The target is a minor capsid protein, or possibly one domain of it: MAFAILRHSKRGALMNNLMIHSCTYEAPATSDRDGNKTYGAPVELQRVRVVMELATVRNNEGEAKNDVGTLYYTPFVSSPQIIPEELARVTWQGKTYTIRKVYPCYTQGGEVVHHYEAALV

The starting binder is an antibody Fv: VH: EVKLVESGGGLVKPGGSLKLSCAASGFSLKNGAFSWVRQTADKRLEWVASIYIIDAVLYSGSVKGRFTISRDIARNILYLQMSSLRSEDTAMYYCARNHPNNNSFDYWGQGTLVTVSA VL: DVVVTQTPLSLPVSLGDQASISCRSSQSLLDSNGNNYLEWYLQKPGQSPKLLIYKASNRASGVPDRFSGSGSGTDFTLKISRVEAEDLGVYYCFQYYYYSLTFGGGTKLEIK

Backbone model:
């Protein structure tokens, strides 16, 4: 269930205060004609939030047991304008993680993406 | 060459509707963020609305619920649908591109004038 | 809403003078990485606004080095070291740290 972490903001004021981190983002590796794999060029994401947790517990839905954190990205304040991708590489505070899954979160009855939650492993 | 051209302005009565267009050339509206900014006769600038990736949208409080920003990627046109117009909406309307790396308004059109008068 | 307030509203100068324009924000525009989300725009007569300075102190492409931005948090300054005729117009500061994106009221730079 996507919760409106932004719904507790005073018209965005609280959300701005929560989006205080920067990290390095590299798009998922692709293979060239010779089979070499390279990640996308490093991009500095600004105005994101990284929350590190020991694990995300889900009642028998099970898919987040090995997640070590979550990257929050919102197009409204985060830059550059990107769509976070599964299997992308994220470096934060000197440590590198892989995005396992990306959850779009909506606020207008499911029509408009308000932010993304990217599970880190 | 990067270029933004607004059109669709005109004279309209209070309570009326108007749809502004901004034709973009030299880049695609598919990727990135774009905005409408207006300037009143006293030269004050006011941000109106922005559209972001996956059509995420943000409105100033003064227009929320009355204006709708959208884009047609195939035609490369940004729109502002204005409804329930008030005299306070009288302004020169600019479209602008948000810089992809820092969200500053790095390119502006020349503007289209909207006059809301009885 | 965050308010940015410019002073002065009108700044008469002679060509060659130094000019200084102030912008004060009701809330801090500084993030934890040291970035200030404050910009300066110039609108020359008959033209649309153009970006001069982003992130408080960085000149946009093509902007002469006589323009400099400084300040942090709530207090910001735009300086023009030697005013030229092409610098005349209205200057605006702009904050984009918060969802309510707001411009200052403008400062008209004009000949004495």
């Amino acid at each position: 269930m996507a919760f409106a972490i932004l719904r507790h903001s005073k018209r965005g004021a609280l959300m701005n205060n929560l989006m205080i981190h920067s990290c390095t983002y590299e798009a998922p590796a692709t293979s060239d004609r010779d089979g070499n794999k390279t990640y996308g060029a490093p991009v500095e994401l600004q105005r994101v939030r990284v929350v590190m947790e020991l694990a995300t517990v889900r009642n028998n839905e099970g898919e987040a047991k090995n997640d070590v954190g979550t990257l929050y990205y919102t197009p409204f304040v985060s830059s550059p304008q990107i769509i976070p991708e599964e299997l992308a590489r994220v470096t934060w505070q000197g440590k590198t993680y892989t995005i396992r899954k990306v959850y779009p979160c909506y606020t207008q009855g499911g029509e408009v993406v308000h932010h993304y939650e990217a599970a880190l492993v | 060459e990067v270029k933004l051209v607004e059109s669709g302005g005109g004279l309209v009565k209070p309570g009326g509707s108007l749809k502004l267009s901004c034709a973009a050339s030299g880049f695609s509206l598919k990727n990135g963020a774009f905005s409408w900014v207006r300037q009143t006769a006293d030269k004050r600038l006011e941000w109106v609305a922005s559209i972001y990736i996956i059509d995420a949208v943000l409105y100033s409080g003064s227009v929320k619920g009355r204006f709708t920003i959208s884009r047609d990627i195939a035609r490369n046109i940004l729109y502002l649908q204005m409804s329930s117009l008030r005299s306070e909406d009288t302004a020169m309307y600019y479209c602008a591109r948000n810089h992809p790396n820092n969200n500053s308004f790095d390119y502006w059109g020349q503007g289209t004038l909207v006059t809301v008068s009885a | 809403d965050v308010v940015v307030t410019q002073t002065p509203l009108s700044l008469p100068v002679s060509l060659g003078d130094q000019a200084s324009i102030s912008c004060r924000s009701s809330q801090s525009l500084l993030d934890s990485n040291g970035n200030n989300y404050l910009e300066w725009y110039l609108q020359k007569p008959g033209q649309s606004p153009k970006l001069l300075i982003y992130k408080a102190s960085n000149r946009a492409s093509g902007v002469p080095d006589r323009f400099s931005g400084s300040g942090s948090g709530t207090d910001f300054t735009l300086k023009i070291s030697r005013v030229e005729a092409e610098d005349l117009g209205v200057y605006y500061c702009f904050q984009y740290y918060y969802y309510s994106l707001t411009f200052g009221g403008g400062t008209k730079l004009e000949i004495k």

The site combines target loops around K10, R11, P75 to I83 and V112 with helical N16 and strand residues such as R47, offering positive charges, nonpolar patches and backbone hydrogen-bonding partners. Binder residues carry HC (heavy chain) or LC (light chain), and unprefixed residues are the target's. Numbering runs sequentially along each chain.

Every structure and outcome here is computed by modelling and comparing interfaces, not measured. Each variant is built on the parent, the best design so far.

## HC 56

Problem: HC A56 sits in CDR-H2, its contacts unknown because the starting binder has no reliable placement on the target. True or false: HC A56->G is predicted to outperform the parent.

Solution: False, it is predicted to underperform, and its placement stays uncertain. Glycine may make the loop too flexible.

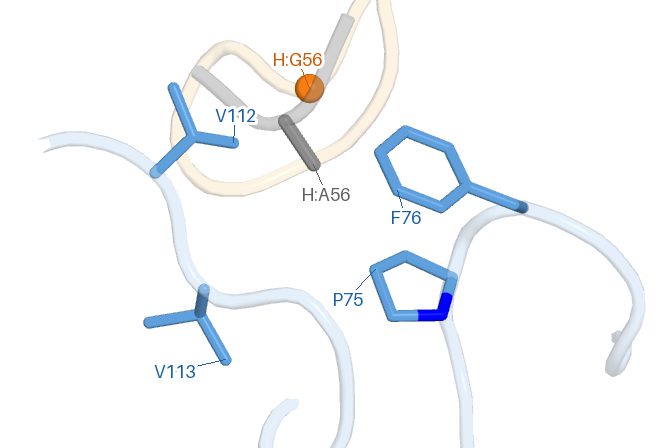
HC A56->G near P75, F76 and V112, with the old side chain gray, the new one orange and target residues blue. Here and below, any dashes link polar atoms that lie close in one sampled model; the discussion ignores those that don't recur across predictions.

## HC 100, LC 37 and 55

Problem: This variant combines HC P100->R (CDR-H3), LC Y37->L (CDR-L1) and LC K55->R (CDR-L2), replacing residues with no established partners. Does predicted binding get worse or better?

Solution: Worse, most likely. No clear interface emerges to show whether the added charge, the lost rings or something else is responsible.

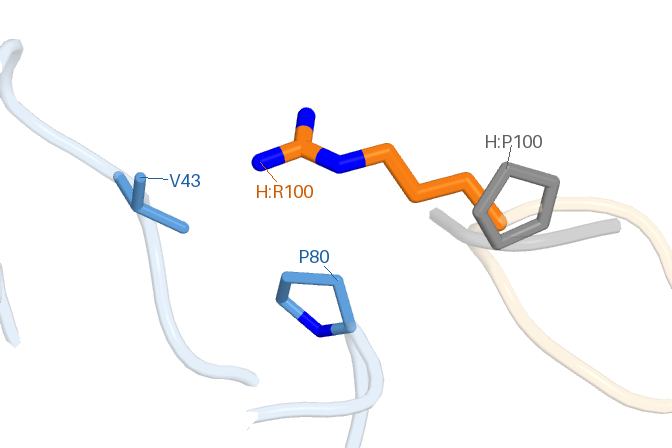
HC P100->R with V43 and P80.

## LC 99

Problem: What LC Y99 touches from CDR-L3 is unclear. Does LC Y99->R improve predicted binding?

Solution: No, it is a regression, and docking remains unsettled. A positive charge may be unwelcome at a site bearing lysine and arginines.

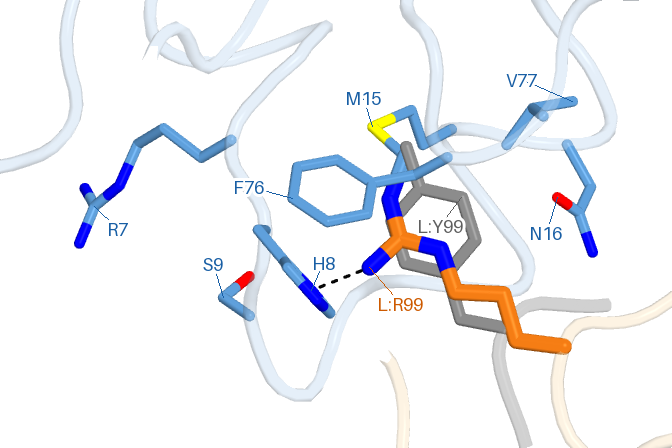
LC Y99->R with R7, M15, N16 and F76.

## HC 100 and LC 33

Problem: Neither HC P100 nor LC N33 (CDR-L1) has dependable contacts. What is the verdict on HC P100->L with LC N33->D?

Solution: Detrimental, by prediction. The modelled complex is too uncertain to say why.

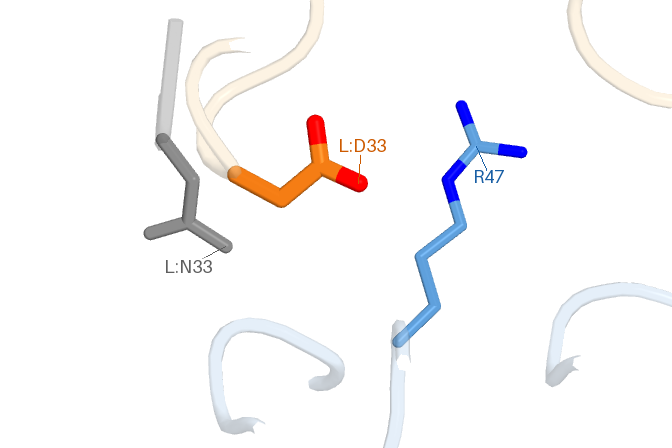
LC N33->D with R47, the parent overlaid on the variant's pose.

## HC 53

Problem: HC I53 lies in CDR-H2, its partners undetermined. If we introduce HC I53->V, does predicted binding go down?

Solution: No, it holds about steady, and the parent stays. Contacts remain unresolved, but these similar branched, nonpolar side chains may do much the same job.

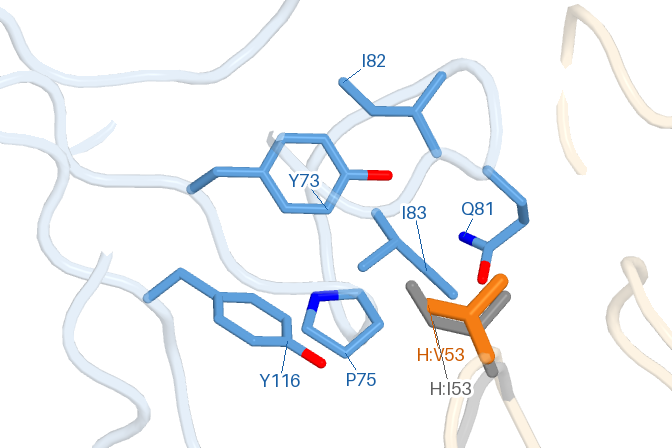
HC I53->V with P75, Q81, I82 and I83.

## HC 33, 52 and 103

Problem: HC A33->L (CDR-H1), HC Y52->W (CDR-H2) and HC N103->Q (CDR-H3) all enlarge residues whose contacts are unknown. True or false: this variant is expected to beat the parent.

Solution: False, it is expected to fall behind. Extra bulk could crowd the loops, though there is no trustworthy geometry to confirm it.

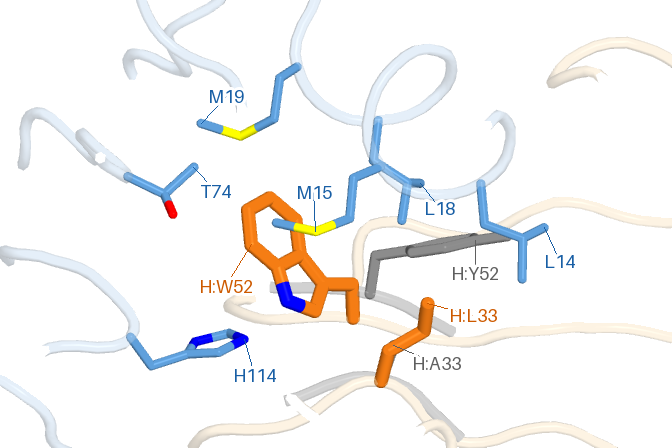
HC Y52->W and HC A33->L with L14, M15 and L18, the parent overlaid on the variant's pose.

## HC 32 and 58, LC 97

Problem: Next come HC G32->N (CDR-H1), HC L58->V (CDR-H2) and LC Y97->D (CDR-L3), again without parent contacts to go on. Is modelled binding better or worse?

Solution: Most likely worse. With the variant's position also in doubt, the cause cannot be traced.

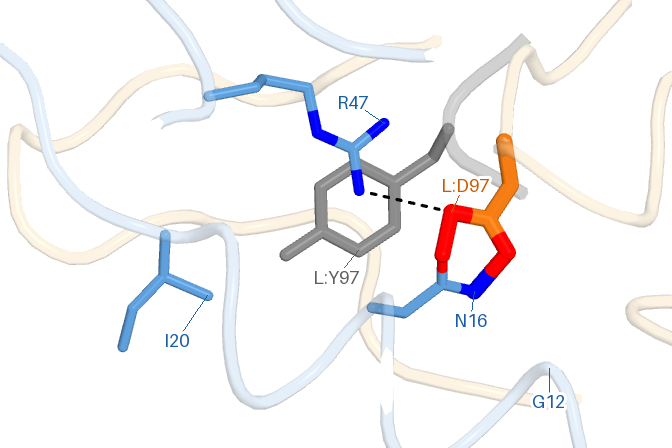
LC Y97->D with G12, N16, I20 and R47.

## Tyrosine at HC 33

Problem: HC A33 offers just a methyl group, with no known partner. Is HC A33->Y alone an improvement?

Solution: No, it is a predicted step backward. No firm contacts appear, and the ring may simply be too large.

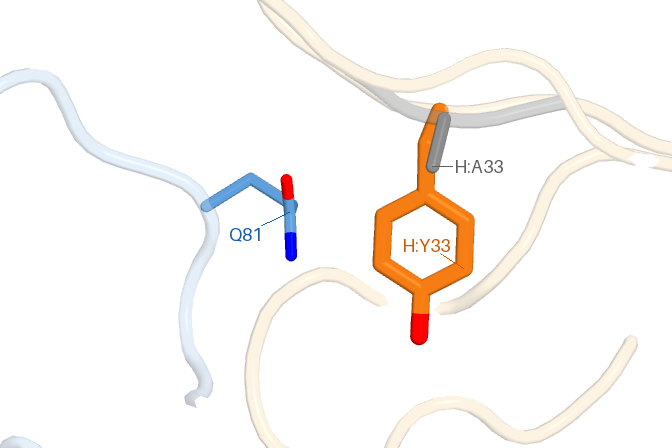
HC A33->Y with Q81.

## HC 52 and 101, LC 33

Problem: What is the verdict on HC Y52->L, HC N101->F (CDR-H3) and LC N33->H, all at positions with undefined contacts?

Solution: Predicted to be detrimental. The binder still finds no convincing orientation, leaving the loss unexplained.

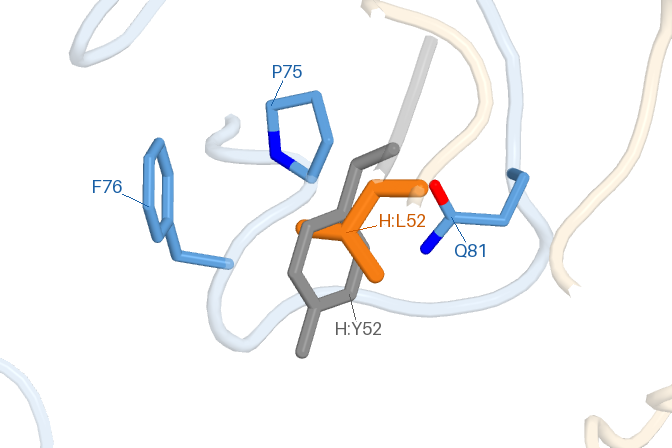
HC Y52->L with P75, F76 and Q81.

## Glycine at HC 33

Problem: HC A33 still has no assigned partner. If we remove its methyl with HC A33->G, does computed binding fall?

Solution: Yes, it drops, with placement again uncertain. Since tyrosine also loses, as does the combination containing leucine, alanine's size may suit this position.

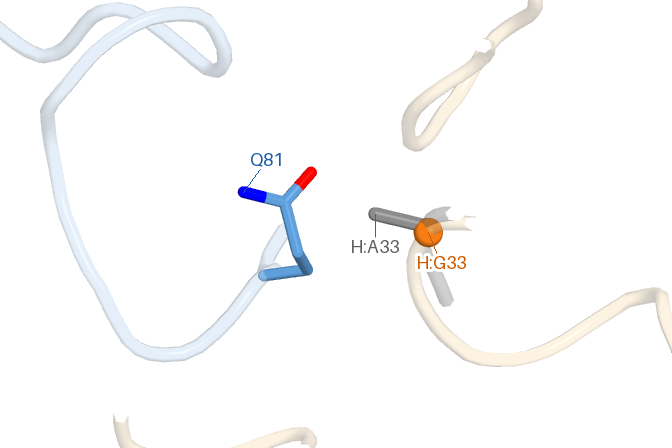
HC A33->G with Q81.

## HC 54 and LC 99

Problem: The parent is still the starting binder, with its unresolved contacts. True or false: HC I54->G (CDR-H2) with LC Y99->E is predicted to outperform it.

Solution: True, by a wide margin, and this becomes the parent. A defined interface appears, in which LC E99 lies against R11 and G12 and forms a salt bridge with R11. HC G54 just grazes I83, V113 and Y116.

Charge pairing would fit arginine's earlier loss at LC 99, while removing the isoleucine may let CDR-H2 settle closer. Neither substitution is tested alone, so the credit cannot be divided.

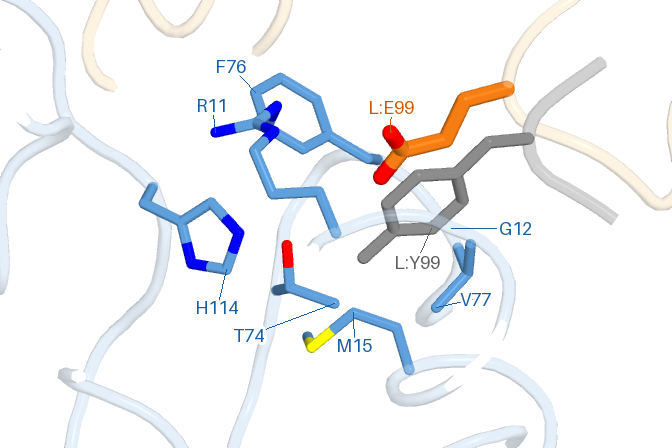
LC Y99->E with R11, G12, M15 and F76.

## HC 54 and 58, LC 98

Problem: HC G54 skims I83, V113 and Y116, HC L58 rests on F76, and LC Y98 (CDR-L3) brushes N16. Does predicted binding get worse or better with HC G54->D, HC L58->F and LC Y98->D?

Solution: Far worse, most likely, and the binder loses its defined placement. Aspartate at HC 54 may push charge into a tight, largely nonpolar spot, but either other substitution could also be responsible.

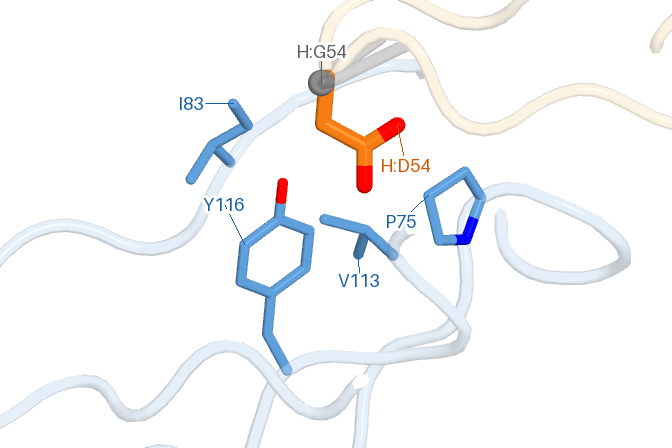
HC G54->D with I83, V113 and Y116, the variant overlaid on the parent's pose.

## HC 53 and LC 98

Problem: HC I53 nestles among P75, Q81, I82 and I83, with a backbone hydrogen bond to Q81. LC Y98 lightly meets N16. Does HC I53->E with LC Y98->Q represent an improvement?

Solution: No, it is a large predicted regression, with no reliable docking left. Burying a charge probably costs much more than the earlier, neutral swap to valine. However, this variant and the previous one both remove LC Y98, which may matter more than its faint contact suggests.

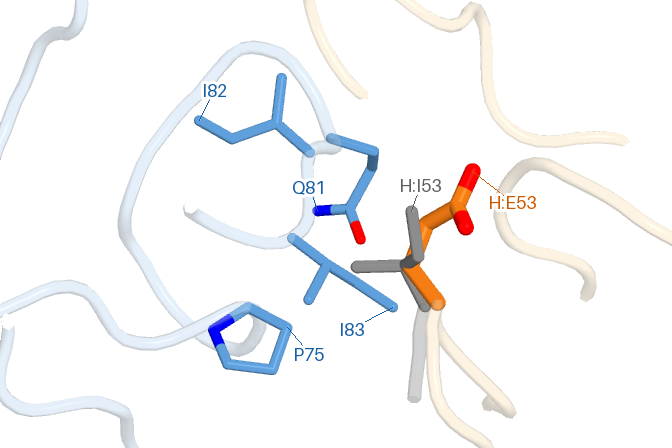
HC I53->E with P75, Q81, I82 and I83.

## HC 103

Problem: HC N103 makes only glancing contact with Q81. What is the verdict on HC N103->H?

Solution: Beneficial in the prediction, and it is carried forward. HC H103 leans on V77 and hydrogen-bonds to the backbone of S78, suggesting that its ring adds packing surface while remaining usefully polar. Elsewhere, LC Y98 takes over the G12 contact from LC E99.

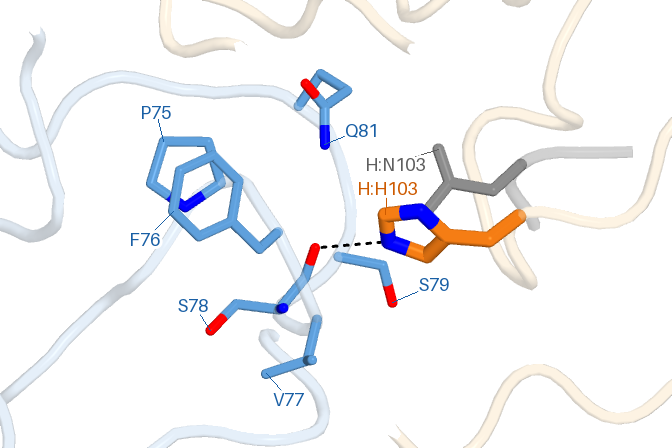
HC N103->H with V77, S78 and Q81.

## HC 100 and 101, LC 96

Problem: HC P100 only brushes S79, P80 and Q81, HC N101 makes a backbone hydrogen bond to S79, and LC Y96 (CDR-L3) has no lasting contact. If we introduce HC P100->N, HC N101->Y and LC Y96->Q, does predicted binding go down?

Solution: No, it goes up, and all three are kept. HC N100 hydrogen-bonds to the backbone of Q81, HC Y101 retains the S79 bond while resting against P80, and LC Q96 makes a backbone hydrogen bond to R11. K10 gains a backbone hydrogen bond with HC V57 and packing from HC L58, while HC H103 shifts from V77 to Q81.

A short polar residue may suit HC 100 better than the arginine and leucine in earlier losing variants, but none is tested alone. The gain belongs to the set.

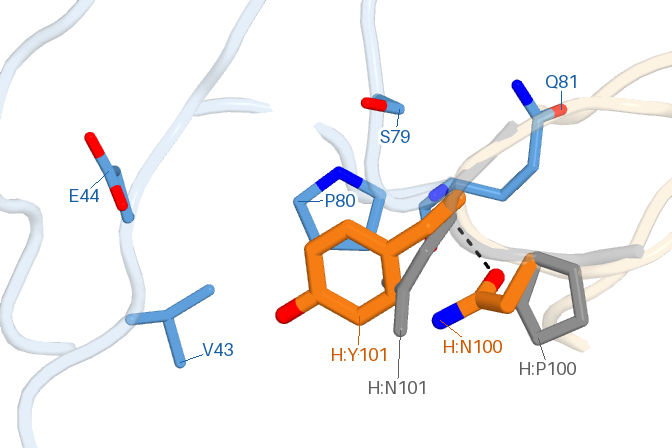
HC P100->N and HC N101->Y with S79, P80 and Q81.

## What this target wants

The best design overall is: VH: EVKLVESGGGLVKPGGSLKLSCAASGFSLKNGAFSWVRQTADKRLEWVASIYIGDAVLYSGSVKGRFTISRDIARNILYLQMSSLRSEDTAMYYCARNHNYNHSFDYWGQGTLVTVSA VL: DVVVTQTPLSLPVSLGDQASISCRSSQSLLDSNGNNYLEWYLQKPGQSPKLLIYKASNRASGVPDRFSGSGSGTDFTLKISRVEAEDLGVYYCFQQYYESLTFGGGTKLEIK

It carries HC I54->G, HC P100->N, HC N101->Y, HC N103->H, LC Y96->Q and LC Y99->E. Its predicted binding is far better than the starting binder's, with moderate confidence in the interface.

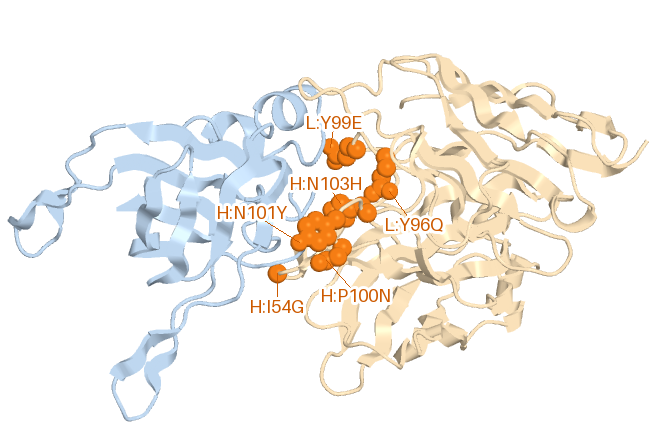
The final complex, with the target pale blue, the binder pale orange and substituted side chains as orange spheres.

The predictions favor a heavy chain that grips the target's P75 to I83 loop. That means nonpolar or aromatic side chains at HC Y52, HC I53 and HC L58, alanine at HC 33 and HC 56, and probably glycine at HC 54. CDR-H3 adds hydrogen bonds and ring packing through HC N100, HC Y101 and HC H103, the histidine being the only gain shown in isolation. HC V57 extends the interface to K10 and V112.

On the light chain, they favor hydrogen bonding and aromatic packing: LC N33 meets the backbone of I20, LC Y37 meets R47, LC Q96 meets R11 and LC Y97 meets N16. Glutamate at LC 99 accompanies the largest gain, although its salt bridge is not among the final model's main contacts.

The predictions argue against arginine at LC 99, resizing HC A33 and trimming HC A56. More tentatively, since these changes come in combinations, they disfavor acidic residues at HC 53 or HC 54 and replacing LC Y98.